# Editing a minibinder against a Nocardioides sulfotransferase family protein

Target sequence (unclassified Nocardioides, possibly a single domain): MGRRSVYLHLGLAGSGGGFLETALPEHASALAAQGVAHPVVAADEMFRAAVEIRRDHRTWGYARRDVEGTWAAICRRVHQARSTVVLSQELLTACTADQADLLLDTLAGTEVHAVVTARRPDVERHEFTELTDRWRRALGRRNHLHTLVVPPYAEPLGWIWTELGALVGFDAAGLPLGADTAVAAFELSGRREQQRAEAAHQEVSAAARRPRRLFAR

Starting minibinder, 63 residues: SPFERTRRQLVAFLDEVAEESGDRAALDIAKGMYELLKDNPRKRHLVDALAEFIRELEEALAR

Here is the predicted structure of the unmutated complex.
Amino acid sequence: MGRRSVYLHLGLAGSGGGFLETALPEHASALAAQGVAHPVVAADEMFRAAVEIRRDHRTWGYARRDVEGTWAAICRRVHQARSTVVLSQELLTACTADQADLLLDTLAGTEVHAVVTARRPDVERHEFTELTDRWRRALGRRNHLHTLVVPPYAEPLGWIWTELGALVGFDAAGLPLGADTAVAAFELSGRREQQRAEAAHQEVSAAARRPRRLFAR
Amino acid sequence: SPFERTRRQLVAFLDEVAEESGDRAALDIAKGMYELLKDNPRKRHLVDALAEFIRELEEALAR
Repeated sequence: MGRRSVYLHLGLAGSGGGFLETALPEHASALAAQGVAHPVVAADEMFRAAVEIRRDHRTWGYARRDVEGTWAAICRRVHQARSTVVLSQELLTACTADQADLLLDTLAGTEVHAVVTARRPDVERHEFTELTDRWRRALGRRNHLHTLVVPPYAEPLGWIWTELGALVGFDAAGLPLGADTAVAAFELSGRREQQRAEAAHQEVSAAARRPRRLFAR
Repeated sequence: SPFERTRRQLVAFLDEVAEESGDRAALDIAKGMYELLKDNPRKRHLVDALAEFIRELEEALAR
């Protein structure tokens, strides 16, 4: 028996895969019945883990303690799982090489399958090549990078769900996405934009209350 | 206003789908969301924004 597989969807943001953050926990029990674990158990847990990895808590209005330890908690559940694991968080695409290395070090002992969802124009840009090269180097020879390119005119949520199911090994047709998935994805996107905007406003307000600097040199 | 904020967020969400996957895909998603929410008074601004988006897109597709 080889290493247990961990499928980790990294992004890209805007490629249609953002719904996975809501769809995976929604279907966690049905996925488990098919031998696929999604060991994310708290609100925004995978998002907070990604913010921790990215060292980006101020951008989102978190105190450091709100995110600290979150990735480690998820990894403990990953290592306790007896089945294939699937995780998703689109903030991870932008990990630096060092951040990707640290993320993968905590998954040591598993076979990691990084998954990138993309649109046709994305894959033709040099930024995409730089991204895939950075992640391929971090993954090394024992781990894998998969790219799912959404076809023109495909309904992106259903297409991605079907292709991810084929890749990971779950029956997407038996776990249909409803309109509630699109509503949840829309509402999550709105909450995240508001969270970022509020954090930025708080930083401006805090800077305005600081004492005047008398000696700037 | 709350309606205008909701409408802008919805348009941004669905226009990304339309640009990359076509107007029909965006319309299908919007219609599904509308049917789910149409009788939910707590989601009135979103329902109104969906109805407007659907109407405008159907008119554009009919031309």

The target site includes a helical stretch from A179 to Q194, a glycine-rich loop from L12 to G17, and nearby F19, R119 and E155 to L157. Initially, binder Q9, L10, F13, M33 and L46 gather around target F186, while binder K43 forms a salt bridge with target E187.

All structures and binding effects here are computed, and none is measured. Each step edits the parent, meaning the best design so far.

## Step 1: F13M/E16Q

The predicted verdict on F13M/E16Q is strongly detrimental. In binder helix 1, F13 rests on target A185 and F186, while E16 only grazes target G14. The variant has no reliable pose. Losing the rigid aromatic ring is a plausible cause, but the lost charge at 16 may contribute.

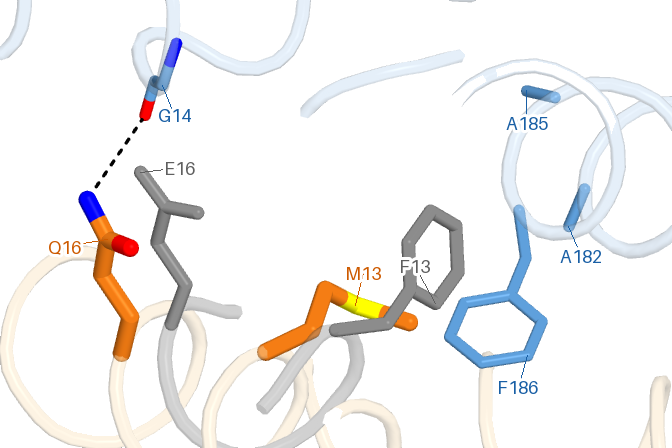
F13M/E16Q near target G14, A182, A185 and F186, with old side chains gray, new ones orange and target residues blue. The close-ups each come from a single predicted structure, whose polar contacts are dashed; the description keeps to bonds found in a majority of the models.

## Step 2: M33L

Predicted binding after M33L is worse than the parent's. M33, in binder helix 2, lies against target A182, V183 and F186. Leucine is also hydrophobic, but shorter and branched, and may fit this surface less well than flexible methionine. Its placement is too uncertain to confirm that.

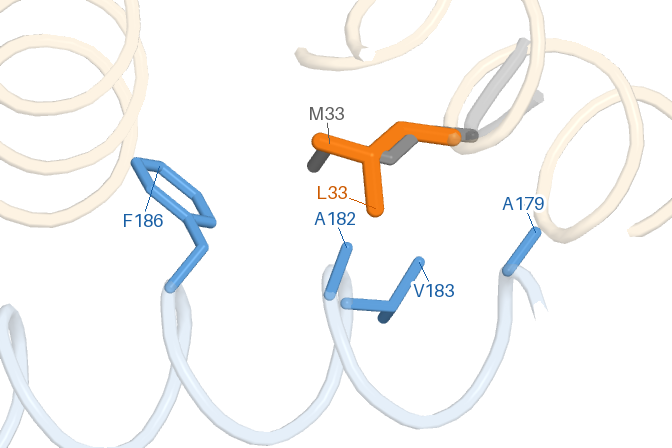
M33L, laid onto the parent's pose, with target A179, A182, V183 and F186.

## Step 3: F13W/I29V/L36K

The F13W/I29V/L36K combination reduces predicted affinity. It enlarges the ring facing target A185 and F186, trims a helix 2 residue that brushes target E155, L157 and A182, and puts a charge where binder L36 meets target A179 and D180. No dependable pose emerges, and the loss cannot be assigned to any one edit.

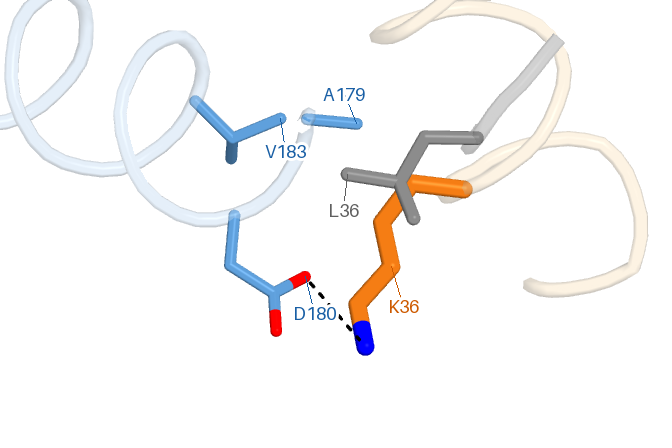
L36K with target A179, D180 and V183.

## Step 4: Q9F/G32H/L46A

Q9F/G32H/L46A comes out as strongly detrimental in the predictions. Binder Q9 in helix 1 and L46 in helix 3 both contact target F186, while binder G32 just reaches target A179. Alanine could leave a gap beside F186, and either new ring could crowd the interface, but the model cannot place the variant with confidence.

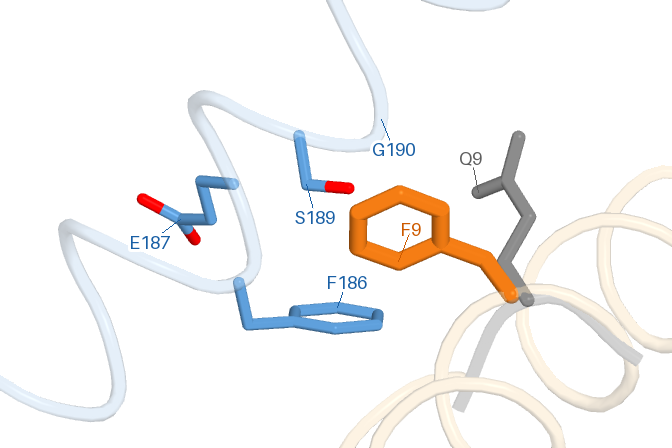
Q9F, laid onto the parent's pose, with target F186, E187, S189 and G190.

## Step 5: F13A/A25M

After F13A/A25M, binding is expected to be far worse than the parent's. Alanine removes the ring covering target A185 and F186, and methionine lengthens a helix 2 residue that hardly meets target E155. The pose is unresolved. As in step 1, the missing ring is a suspect, though its effect is not isolated.

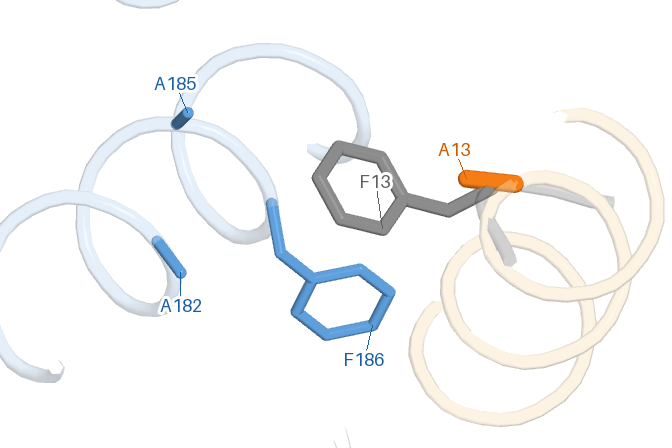
F13A, laid onto the parent's pose, with target A182, A185 and F186.

## Step 6: F13M/E16Q/I29V

The F13M/E16Q/I29V edits sharply reduce predicted affinity. This repeats step 1 with a smaller side chain at binder position 29, near target E155, L157 and A182. Again no reliable pose forms, so valine does not rescue the other edits.

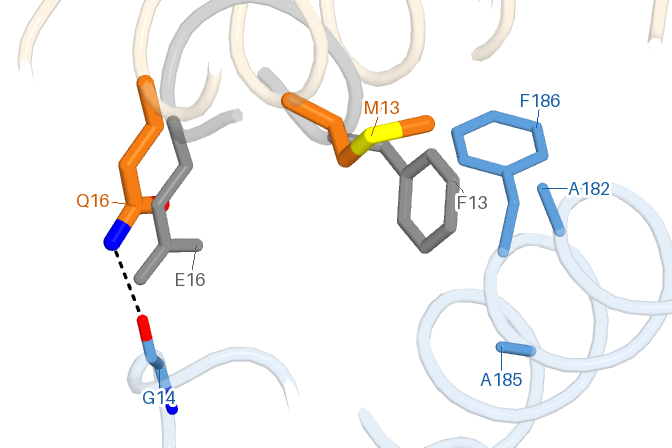
F13M/E16Q with target G14, A182, A185 and F186.

## Step 7: S21F/A25F/L36K

The computed verdict on S21F/A25F/L36K is beneficial. In binder helix 1, S21 touches target P156 and hydrogen-bonds to the backbone of target A154. F21 gives up that bond but spreads across target S15, G16, F19, P156 and L157. F25 settles against target E155 and L157, which alanine left largely uncovered. Binder K36 lies along target D180 and V183 and forms a salt bridge with D180.

The pose shifts: binder F13 gains target F19 and binder I29 gains target A182, while binder Q9 leaves target F186 and binder L37 leaves target V183. Added nonpolar burial and charge pairing could both help, and their shares are unknown. All three edits enter the parent.

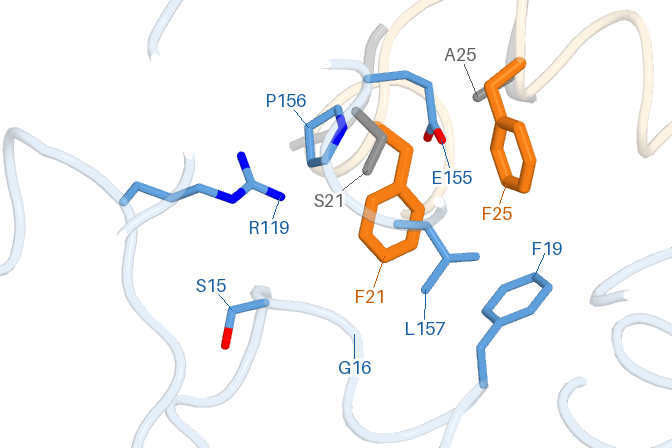
S21F/A25F, with the old binder laid onto the new pose, beside target S15, G16, F19, E155, P156 and L157.

## Step 8: F21M

Modelled binding after F21M is far worse than the parent's. Where F21 spans the target's S15, G16, F19, P156 and L157, methionine merely skims L157. This single edit suggests that the patch needs a broad, flat ring and that hydrophobicity alone is insufficient.

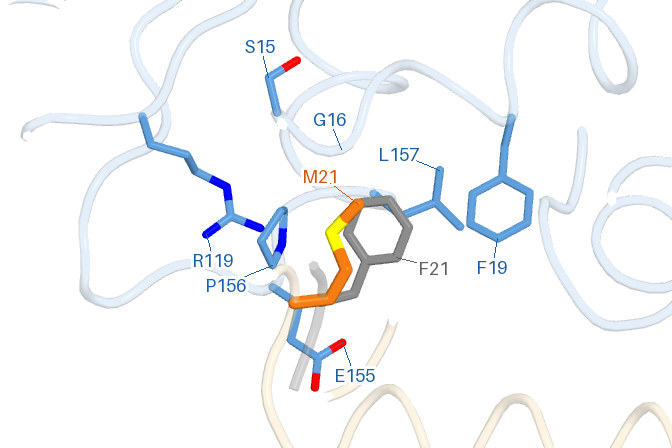
F21M with target S15, G16, F19, P156 and L157.

## Step 9: F13Y/E20Q

The F13Y/E20Q pair greatly lowers predicted affinity. Binder F13 sits against target F19, A185 and F186. Binder E20, in helix 1, contacts target G14 and hydrogen-bonds through its own backbone to target R119. The variant's pose is uncertain. Tyrosine's hydroxyl may lack a partner, or neutral glutamine may suit the loop less well.

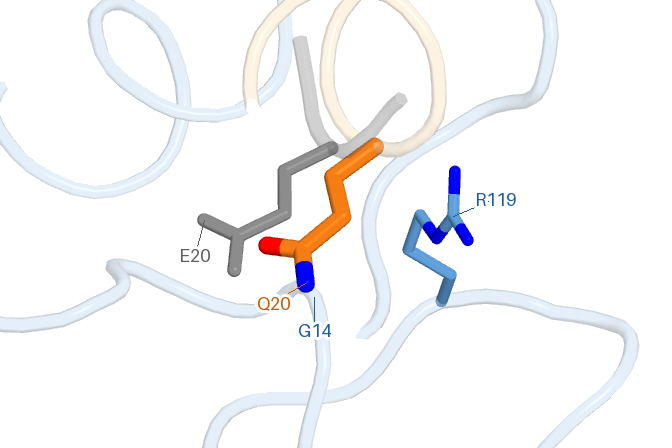
E20Q with target G14 and R119.

## Step 10: L46F

L46F is predicted to be strongly detrimental. The parent's leucine reaches from helix 3 to target F186, whereas the variant finds no trustworthy pose. A larger, rigid ring probably fits poorly here, either against the target or among the binder's own helices.

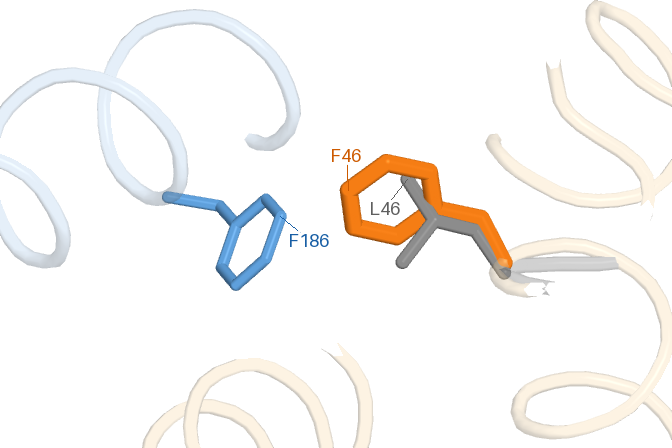
L46F, laid onto the parent's pose, with target F186.

## Step 11: F21L/M33E

With F21L/M33E, expected binding falls far below the parent's. Leucine replaces the ring over target F19, P156 and L157, and glutamate brings a charge to the nonpolar surface of target A182 and V183. No reliable pose results. Steps 2 and 8 show that both positions are sensitive, so either edit could be responsible.

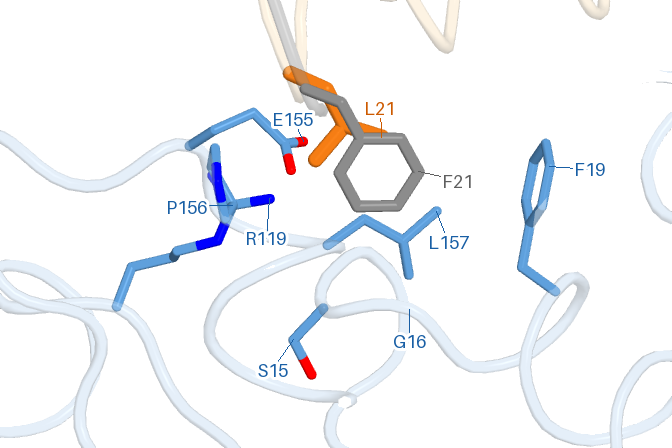
F21L, laid onto the parent's pose, with target S15, G16, F19, P156 and L157.

## Step 12: F13W

The F13W substitution greatly enhances predicted affinity. Tryptophan keeps phenylalanine's contacts with target F19, A185 and F186, and extends to target G17 and A182. It also hydrogen-bonds to the G17 backbone, as its indole NH allows and a phenyl ring does not. Binder L37 regains target V183.

Bridging the target's loop and helix likely explains the gain. The same edit belongs to the losing variant of step 3, so its value apparently depends on the surrounding residues or pose. W13 is carried forward.

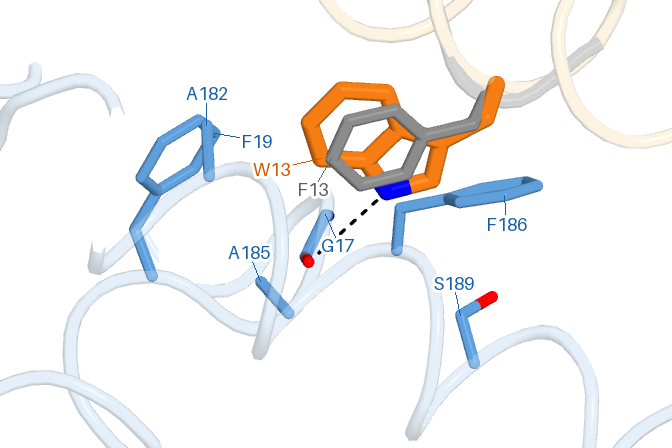
F13W with target G17, F19, A182, A185 and F186.

## Step 13: Q9K/E20S/F21L

The predicted effect of Q9K/E20S/F21L is strongly detrimental. In this parent, binder Q9 again touches target F186, E20 hydrogen-bonds to the backbone of target G14 and G16, and F21 covers target G14, G16, F19, P156 and L157. Lysine adds charge beside F186, serine is probably too short to reach the loop, and leucine removes a ring. With no settled pose, these possible costs cannot be separated.

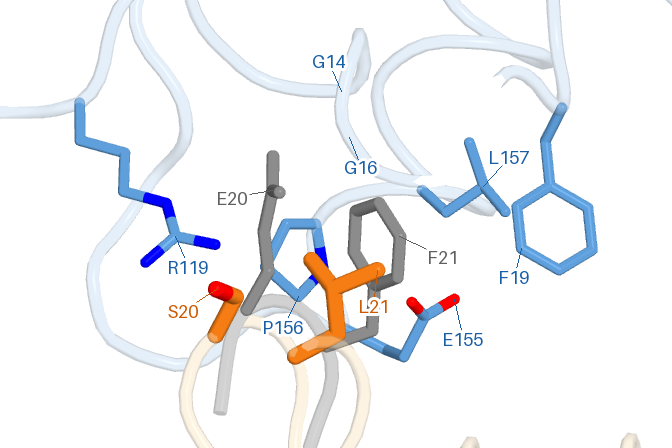
F21L/E20S, laid onto the parent's pose, with target G14, G16, F19, R119, P156 and L157.

## Step 14: H45N/E52I

Computed binding after H45N/E52I is better than the parent's. Neither helix 3 position touches the target consistently, before or after. Elsewhere, binder E16, E20 and M33 gain contacts with target G16, G14 and F186 respectively, while binder F21 loses target G16. The effect may be indirect, and the contacts do not explain it. Both edits join the parent.

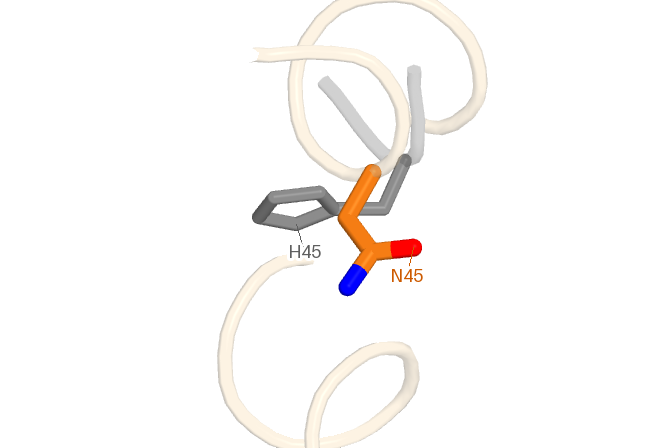
H45N, with no target residue close enough to be drawn.

## Step 15: E20P/L37M

The E20P/L37M edits sharply reduce predicted affinity. Binder E20 hydrogen-bonds to the backbone of target G14, S15 and G16, and through its own backbone to target R119. Proline loses these bonds and simply rests against R119. In helix 2, M37 keeps leucine's contact with target V183.

Binder F21 picks up target S15 and R119, and binder F25 picks up target P156, but binder W13 and E16 come away from target G17 and G16 respectively. Proline, which lacks a carboxylate and tends to distort helices, is the likelier cause, although it is not tested alone.

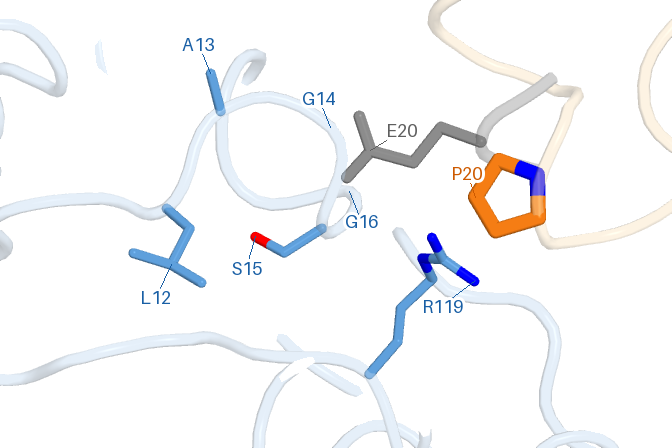
E20P with target G14, S15, G16 and R119.

## The resulting design

The best design comes from step 14 and carries F13W/S21F/A25F/L36K/H45N/E52I. It is predicted to bind far better than the start, with a confidently modelled interface.

Final sequence: SPFERTRRQLVAWLDEVAEEFGDRFALDIAKGMYEKLKDNPRKRNLVDALAIFIRELEEALAR

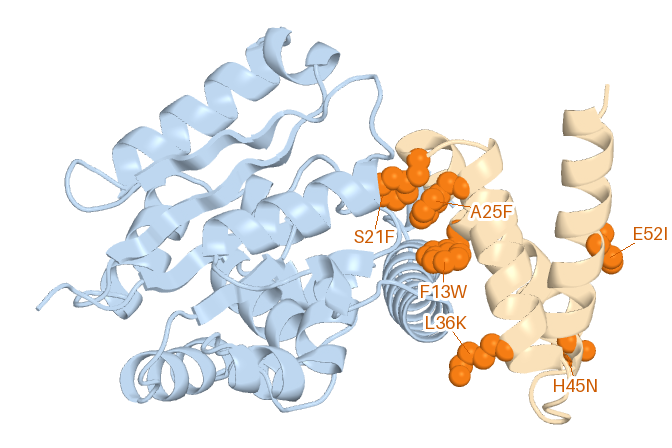
The final complex, target pale blue and binder pale orange, with side chains that differ from the start as orange spheres.

## What this target wants

The predictions favor large aromatic side chains on binder helix 1: tryptophan at 13, linking target G17 and F19 to A182, A185 and F186, and phenylalanine at 21, over target F19, P156 and L157. Single edits support both. Glutamate at 20 appears to suit the backbone of target G14 to G16, whose NH groups can cradle a carboxylate, though it is only ever replaced alongside other edits.

Along the target's helix, the predictions favor methionine at binder position 33, against A182, V183 and F186, and leucine at 46, against F186. Binder K36 and K43 pair with target D180 and E187, and binder F25 covers target E155 and L157. The individual value of these three is untested, as is that of binder N45 and I52.

Avoid methionine at 21, leucine at 33 and phenylalanine at 46, each predicted to weaken binding on its own. Combined edits also argue, less directly, against losing the ring at 13 or the carboxylate at 20, and against leucine at 21 or glutamate at 33.